# Tuning a helical minibinder against a frog CARD

The target is a CARD domain-containing protein from the frog group Hyloidea. CARDs are small helical bundles that typically mediate protein-protein interactions.

Target sequence, possibly a single domain of the protein: MGNKARGELKGFRLQLVERCSEPLIKGLIDELIDEKILSDAEMETIIQGNALRADKCRLLIDIVIGKGDKSCNKLLQKIREKDPALSEDLGITDNPKNNNNSTLDLIGSSEPQSFFMA

Starting 93-residue minibinder: SISMDELIYIVFRIFRAARRGDERGRDRLLRELRSYVPQLSYADAQDFLDRVFSDIDEDEDEDDEVTERVLDRVFAIIMPVIQRKFRERARAR

Computed backbone of the complex, before any changes:
Amino acid sequence: MGNKARGELKGFRLQLVERCSEPLIKGLIDELIDEKILSDAEMETIIQGNALRADKCRLLIDIVIGKGDKSCNKLLQKIREKDPALSEDLGITDNPKNNNNSTLDLIGSSEPQSFFMA
Amino acid sequence: SISMDELIYIVFRIFRAARRGDERGRDRLLRELRSYVPQLSYADAQDFLDRVFSDIDEDEDEDDEVTERVLDRVFAIIMPVIQRKFRERARAR
């Protein structure tokens, strides 16, 4: 079930605020700009250099929550991509109930792309 | 000024009006909410969001289209206030 990404993101919000690093926040902003989810004005508001890290993270999450379920799902996807350890620790997953084919047909794939950022 | 509980009750009434198809009541309540939220501090606006999500989870059916549209409208009211207060805090420090 992934139909309630807004609710899922809300559930992770406090721990994300506590644990998102500055590099993660900046990377997420860049991705969401590319996806047209954040505006330039919103980015400028968040990245003001005198704001505390936790406040930046909270504002980022809250803006995305306000943009709807699809935007929330995209943010969760980007968190999984950019910080797999945090995602695993918090339980941010793609398919928590899908028990078939958790291994891909490409199990022999030698593409470590998931560890590199673009 | 208005308490957090009173604000959240307005939000609950917005959801109830929307589920009944009472567009005029919904819109009147949205305007009422809009009149109160500029008064909130940044911290209170954040607490407001936390409370809105708690109440929606209690409602069980938070992902239907009516719920999504009401949330979109509530966020359209509160997020500009949050962003303005955020900027003001950054300037004032």

The site is mostly helical. The target's basic R6, K10 and R13 face acidic residues on the binder, while its T45, I46, L59, I63 and I65 offer nonpolar surface near the acidic D55 and D62. The binder covers this face with helices 3 and 4.

Every structure and outcome here is a computational prediction, not an assay result. Each mutant is built on the current lead, the best design so far, and all mutations are in the binder.

## 1. Q46E + F53D + D72E

In the starting binder, Q46 grazes the target's R13, R58 and D62, F53 rests against K10 and I65, and D72 forms a salt bridge with R6.

The binder with these mutations is predicted to underperform the start by a wide margin, and no reliable pose emerges. Putting a charge where an aromatic ring meets target I65 is a plausible cause, though the other mutations may contribute.

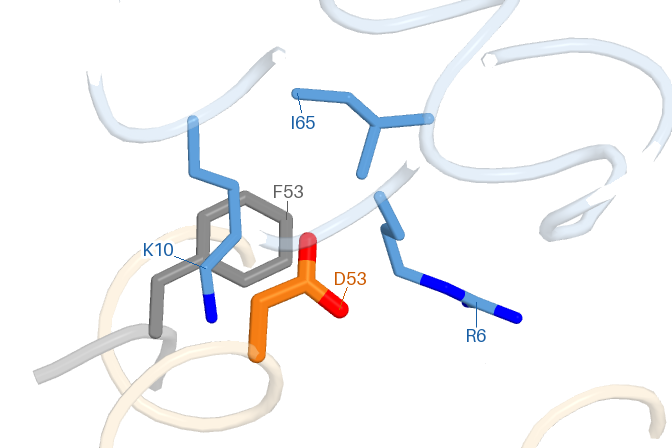
F53D near target R6, K10 and I65, with the old side chain in gray, the new one in orange and target residues in blue. These views use one predicted model apiece and draw its polar contacts as dashes; the text follows the consensus of the predictions, so the two can differ.

## 2. Y42V + Q83I

Binder Y42 has no lasting contact with the target, while Q83 leans on target I63.

The prediction is a steep regression from the start. Binder I83 still meets I63, but the pose shifts: F86 gives up target A51 and D55 for N50, R87 stops packing against T45, and R89 hydrogen-bonds to the G49 backbone. Either mutation could be unsettling helix 4.

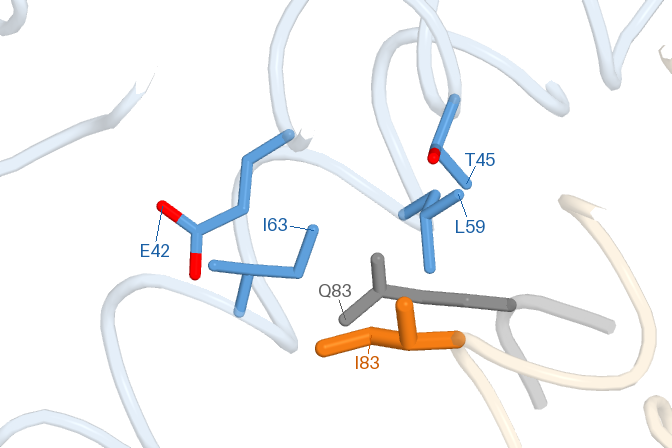
Q83I with target E42, T45, L59 and I63.

## 3. A90V + R91I

Binder A90 touches target Q48 and makes a backbone hydrogen bond to N50, which R91 only brushes.

When both mutations are introduced, predicted binding is essentially unchanged, so neither is kept. V90 retains the hydrogen bond and extends its packing to target N50 and A51, while I91 skims Q48. Extra contact along this loop apparently earns little.

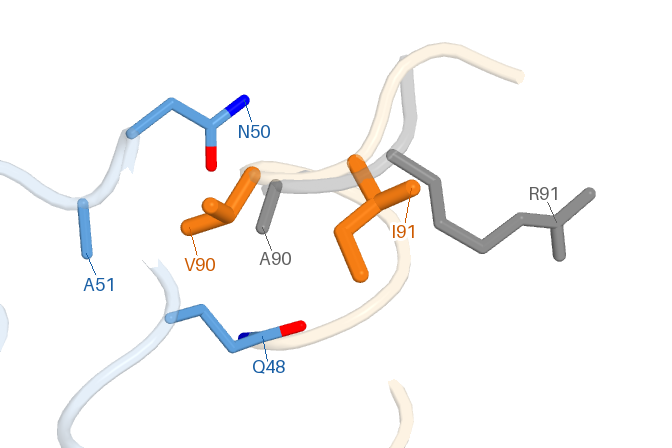
A90V + R91I beside target Q48, N50 and A51.

## 4. Q46F + E68K + F86H

Binder Q46 is at the fringe of the interface. E68 pairs with target R6 but lies near the like-charged D69, and F86 nestles among T45, I46, A51, D55 and L59.

This mutant ends up binding far worse in the model, with no dependable pose. Lysine could repel target R6, and histidine is probably too polar for the patch around L59, but the effects cannot be separated.

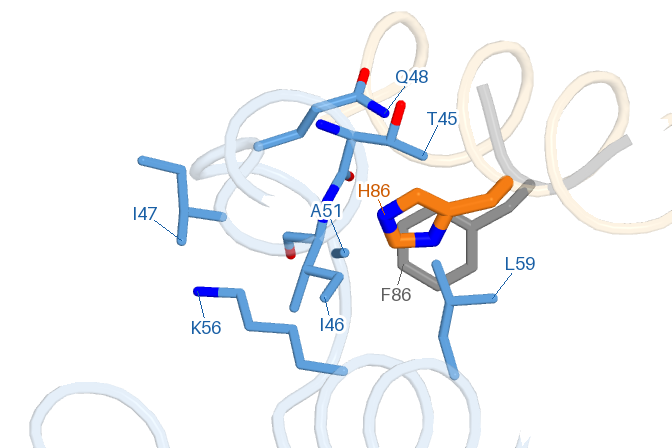
F86H, overlaid on the earlier pose, with target T45, I46, A51 and L59.

## 5. Q46R + D50E

Binder Q46 lies just within reach of target R13 and R58, and D50 is salt-bridged to R13.

Together, these mutations may render the binder far less potent, and the model finds no convincing complex. Glutamate preserves the charge at position 50, so suspicion falls on placing a new arginine near the target's own.

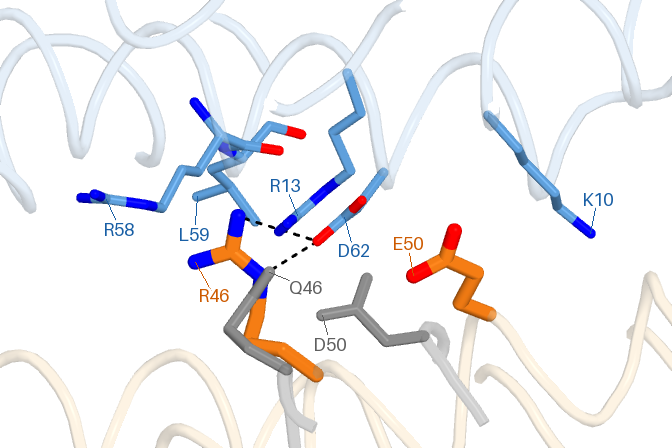
Q46R + D50E near target K10, R13, R58 and D62.

## 6. D50E + E68Q

Binder D50 and E68 form salt bridges with target R13 and R6, respectively, with E68 also close to the target's acidic D69.

The binder with this pair is predicted to outbind the start and becomes the current lead. E50 keeps its salt bridge and now also packs along R13. Q68 hydrogen-bonds to R6 and touches N3.

Glutamate's added reach and the removal of a charge near D69 could both help. Since D50E is tolerated here, Q46R looks the likelier problem in mutant 5.

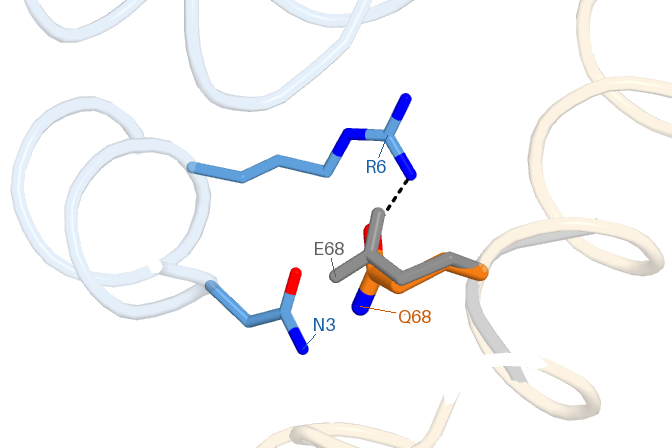
E68Q with target N3 and R6, the old binder overlaid on the new pose.

## 7. E62N + A90Q

Binder E62, in the loop before helix 4, makes no steady target contact. A90 sits against target Q48 and the N50 loop.

The computed result is a large regression from the current lead. N62 remains unengaged, Q90 hardly reaches Q48, and the backbone hydrogen bond to N50 disappears. As the pose shifts, binder Q46 and Q68 lose their packing on target R58 and N3. Glutamine may be too long for a spot that accepts alanine or valine, although the loop mutation could also matter.

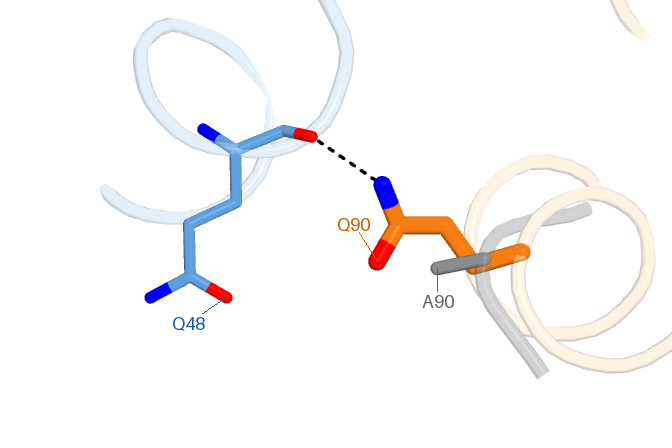
A90Q beside target Q48, the old binder overlaid on the new pose.

## 8. F53Y + E62W + M79L

Binder F53 lies against target R6, K10 and I65, E62 is unengaged, and M79 touches target D62 and I63.

When these mutations enter the current lead, predicted binding improves, and all three are carried forward. Y53 packs against K10, R13, D62 and I65 and hydrogen-bonds to D62. Binder W62 settles onto R6, G7 and K10, while L79 retains only target D62. Binder D63 and Q68 also gain packing on K4 and R6, respectively.

Tyrosine adds a polar anchor without giving up the ring, and the target's tiny G7 plausibly leaves room for tryptophan between long basic side chains. Both look useful, but neither is tested alone.

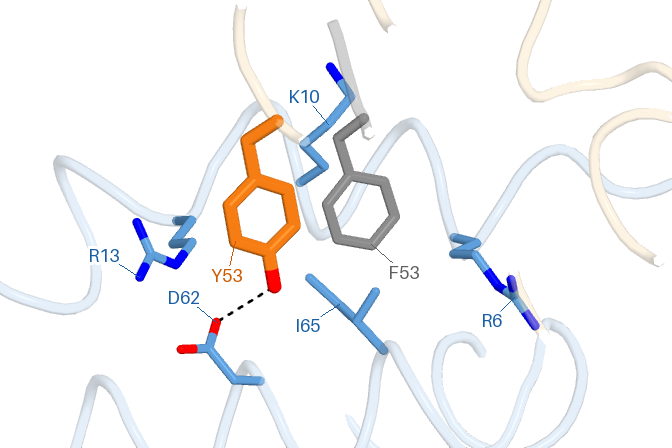
F53Y among target R6, K10, R13, D62 and I65.

## 9. D59E + F75H

Binder D59 has no regular partner on the target, whereas F75 covers I65 and G66.

This binder ends up with far worse predicted binding and no trustworthy pose. An isoleucine beside a glycine offers a nonpolar shelf for a flat ring, so the more polar histidine is the likelier liability.

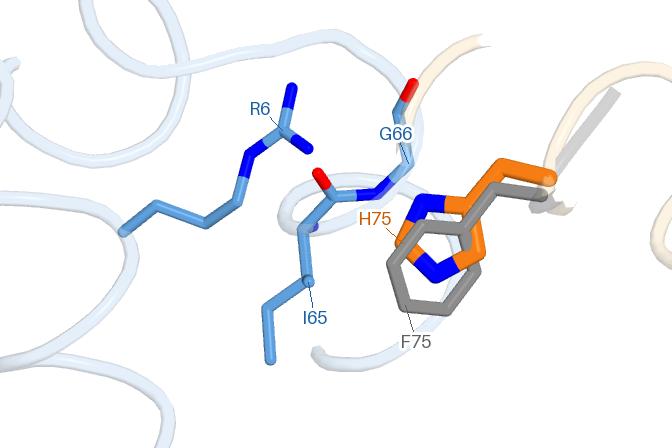
F75H, overlaid on the earlier pose, with target R6, I65 and G66.

## 10. E50T + W62Q

Binder E50 pairs with target R13, and W62 lies across R6, G7 and K10.

These mutations may render the binder much less potent than the current lead, as the model cannot place it with confidence. Threonine cannot form the salt bridge and glutamine lacks tryptophan's broad face. Either loss might suffice.

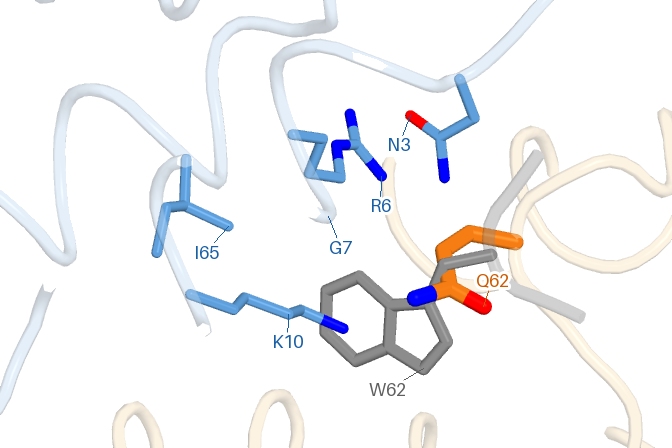
W62Q near target R6, G7 and K10.

## 11. Q46I + Q83D

Binder Q46 now only grazes target R58, and Q83 rests on I63.

The binder with this pair is predicted to fall far short of the current lead. It adopts a different pose, with its I46 against target D62 and its D83 against T45. Aspartate probably suits the nonpolar I63 poorly, yet isoleucine at 83 also accompanies a large loss in mutant 2, so polarity may not be the whole story.

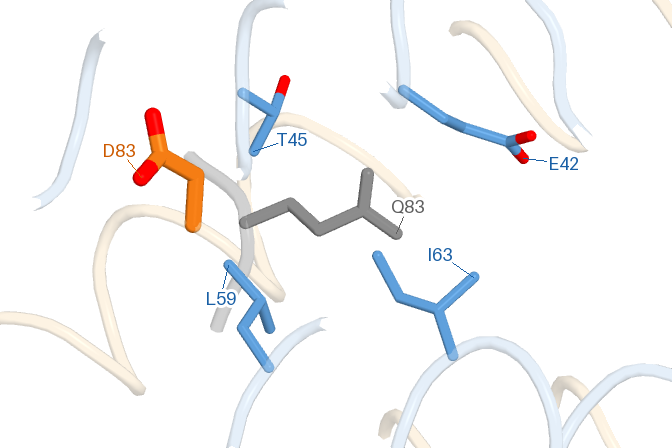
Q83D with target E42, T45, L59 and I63.

## 12. Y53F + F86K

Binder Y53 spans target K10, R13 and I65 and hydrogen-bonds to D62. F86 occupies the patch formed by T45, I46, Q48, A51, D55 and L59.

The forecast is a severe regression, without a credible pose. Y53F removes the hydrogen-bonding hydroxyl, but earlier leads dock with phenylalanine there. That points toward F86K, which puts a charge on a largely nonpolar surface.

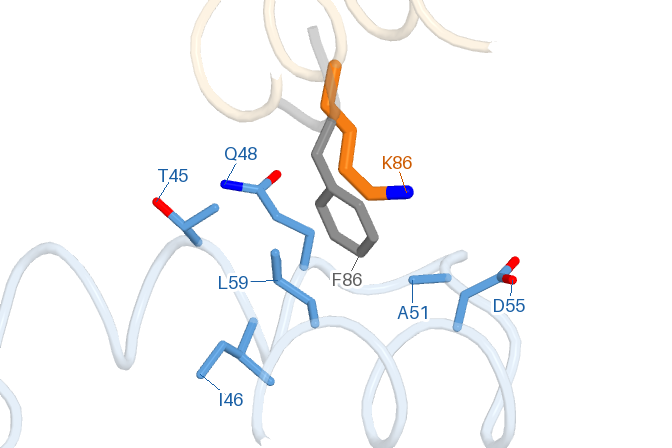
F86K, overlaid on the earlier pose, with target T45, I46, D55 and L59.

## 13. E65M + L79I

Binder E65 just brushes target N3, and L79 touches target D62.

With both introduced, modelled binding stays about the same, and the current lead stands. M65 packs against N3, I79 trades target D62 for I63, and binder Q68 loses its packing on R6. Position 79 seems to accept several medium-sized hydrophobic side chains.

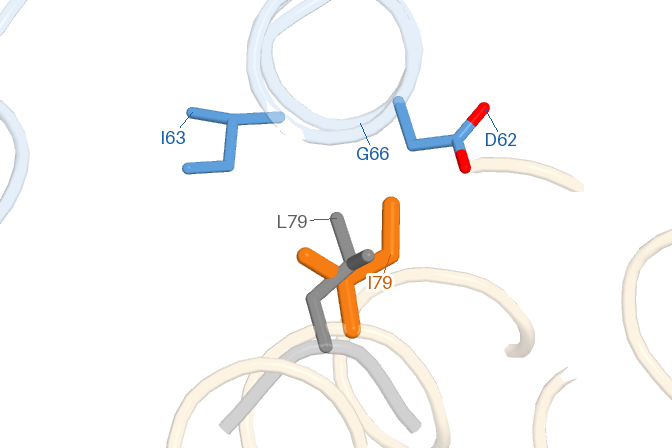
L79I near target D62, I63 and G66.

## 14. Y53H + Q68E + F86Y

Binder Y53 and Q68 hydrogen-bond to target D62 and R6, respectively, while F86 sits by I46 and L59.

This mutant ends up binding far worse in the prediction, and its pose is uncertain. Histidine may not reach D62, glutamate restores the charge near D69, and tyrosine brings a hydroxyl into the nonpolar patch. Any of these could be responsible.

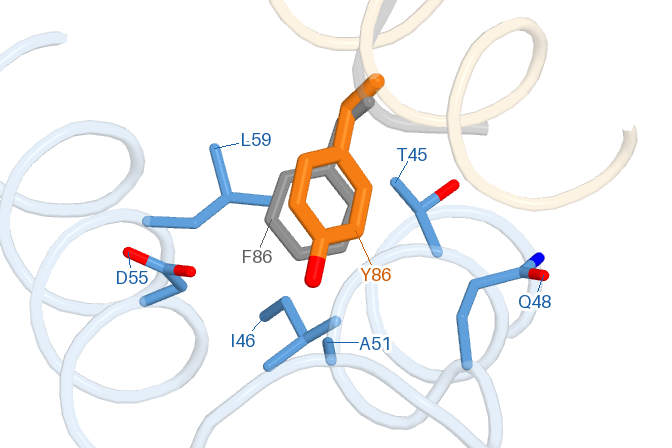
F86Y, overlaid on the earlier pose, with target T45, I46, D55 and L59.

## 15. L71Q + F86W + R93L

Binder L71 lies along target R6, F86 fills the patch by L59, and the terminal R93 touches N50.

The combination may render the binder far less potent, with no well-defined complex predicted. Tryptophan could be too bulky, and glutamine may pack less well against R6. Every replacement for F86 so far accompanies a large loss, though always alongside other mutations.

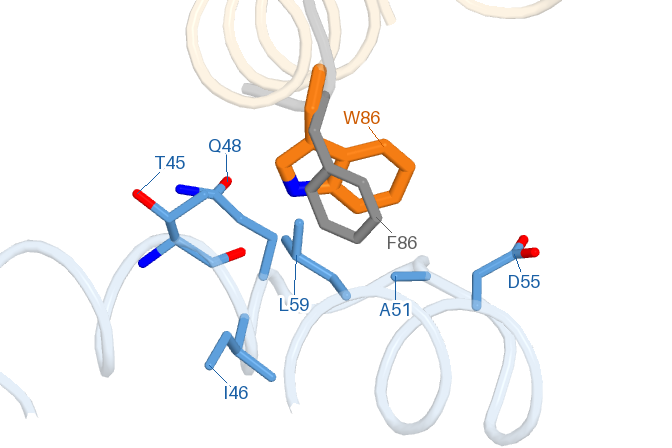
F86W, overlaid on the earlier pose, with target T45, I46, A51 and L59.

## 16. E50I + D57E

Binder E50 and D57 form salt bridges with target R13 and K10, respectively.

The binder with these mutations is expected to underperform the current lead badly, and no reliable pose appears. D57E keeps its charge, though its length may matter. E50I leaves R13 without its acidic partner, as in mutant 10, making it the stronger suspect.

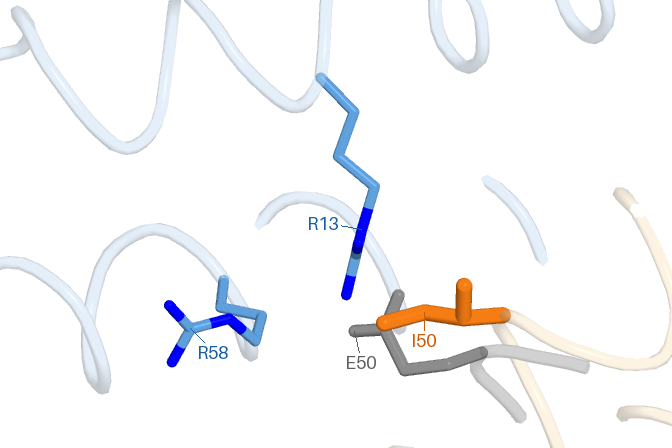
E50I, overlaid on the earlier pose, with target R13 and R58.

## 17. Y53S + R87Q + R93S

Binder Y53 sits between target K10, R13, D62 and I65. R87 hydrogen-bonds to and packs against T45, and R93 touches N50.

The model shows a clear regression, milder than the other losses. In a different pose, S53 touches I65 and makes backbone-mediated hydrogen bonds with target R6 and D62, while Q87 and S93 have no lasting contacts. The shorter side chains seem unable to replace the lost packing.

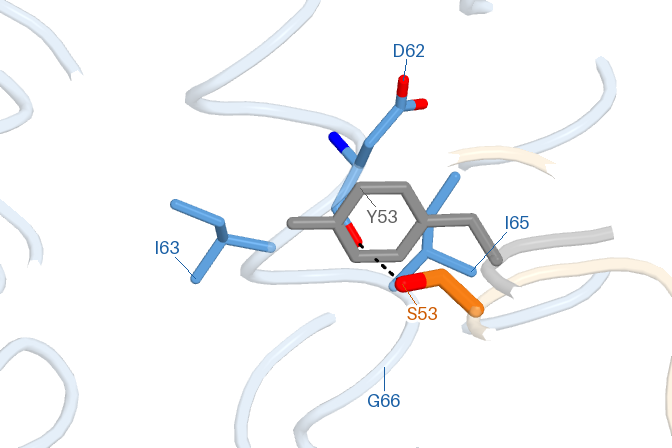
Y53S with target D62, I63, I65 and G66, the old binder overlaid on the new pose.

## 18. D63R + Q83L + R87H

Binder D63 forms a salt bridge with target K4, Q83 meets target I63, and R87 holds T45.

When these mutations are introduced, predicted binding is greatly weakened and the pose becomes unreliable. Arginine would face a like charge at K4, and histidine may fall short of T45. Leucine's share of the loss is unclear.

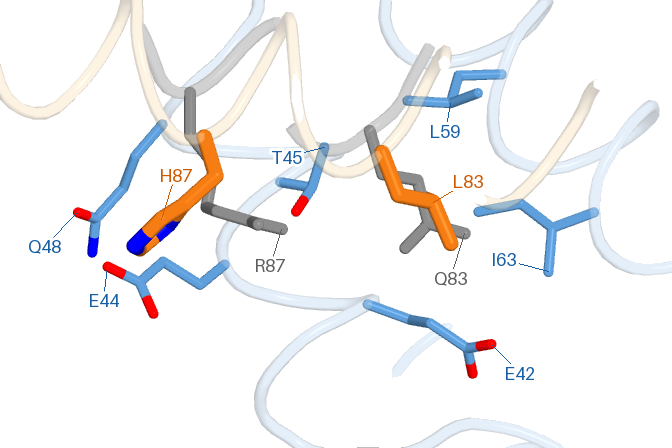
Q83L + R87H near target E42, T45, L59 and I63.

## What this target wants

The best design is mutant 8, which carries D50E + F53Y + E62W + E68Q + M79L. It has a confidently modelled interface and is predicted to bind far better than the start.

Final sequence: SISMDELIYIVFRIFRAARRGDERGRDRLLRELRSYVPQLSYADAQDFLERVYSDIDEDEDWDDEVTQRVLDRVFAIILPVIQRKFRERARAR

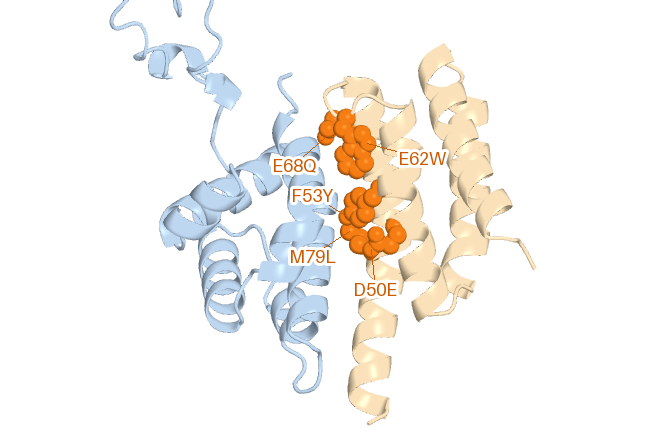
The final complex, with the target in pale blue, the binder in pale orange and side chains that differ from the start as orange spheres.

Because mutations come in groups, each position's role is an inference. The predictions favor acidic binder residues facing the target's basic ones: E50 for R13, D57 for K10, D63 for K4 and D72 for R6. At binder position 68, near target D69, they favor a neutral hydrogen-bonding glutamine.

They also favor well-fitted aromatic rings: binder Y53 reaching target D62, W62 over G7, F75 on I65 and G66, and F86 in the patch around I46 and L59. Supporting these are the binder's L49 and L71, a medium hydrophobic residue at 79, Q83 against target I63, R87 at T45, and a small residue at 90.

The changes to avoid, going by these predictions, are removing those acids, adding positive charge near the target's basic residues, and swapping the rings for small or charged side chains. Binder Q46, Q83 and F86 are best left alone, since every mutant that alters one is predicted to bind far worse.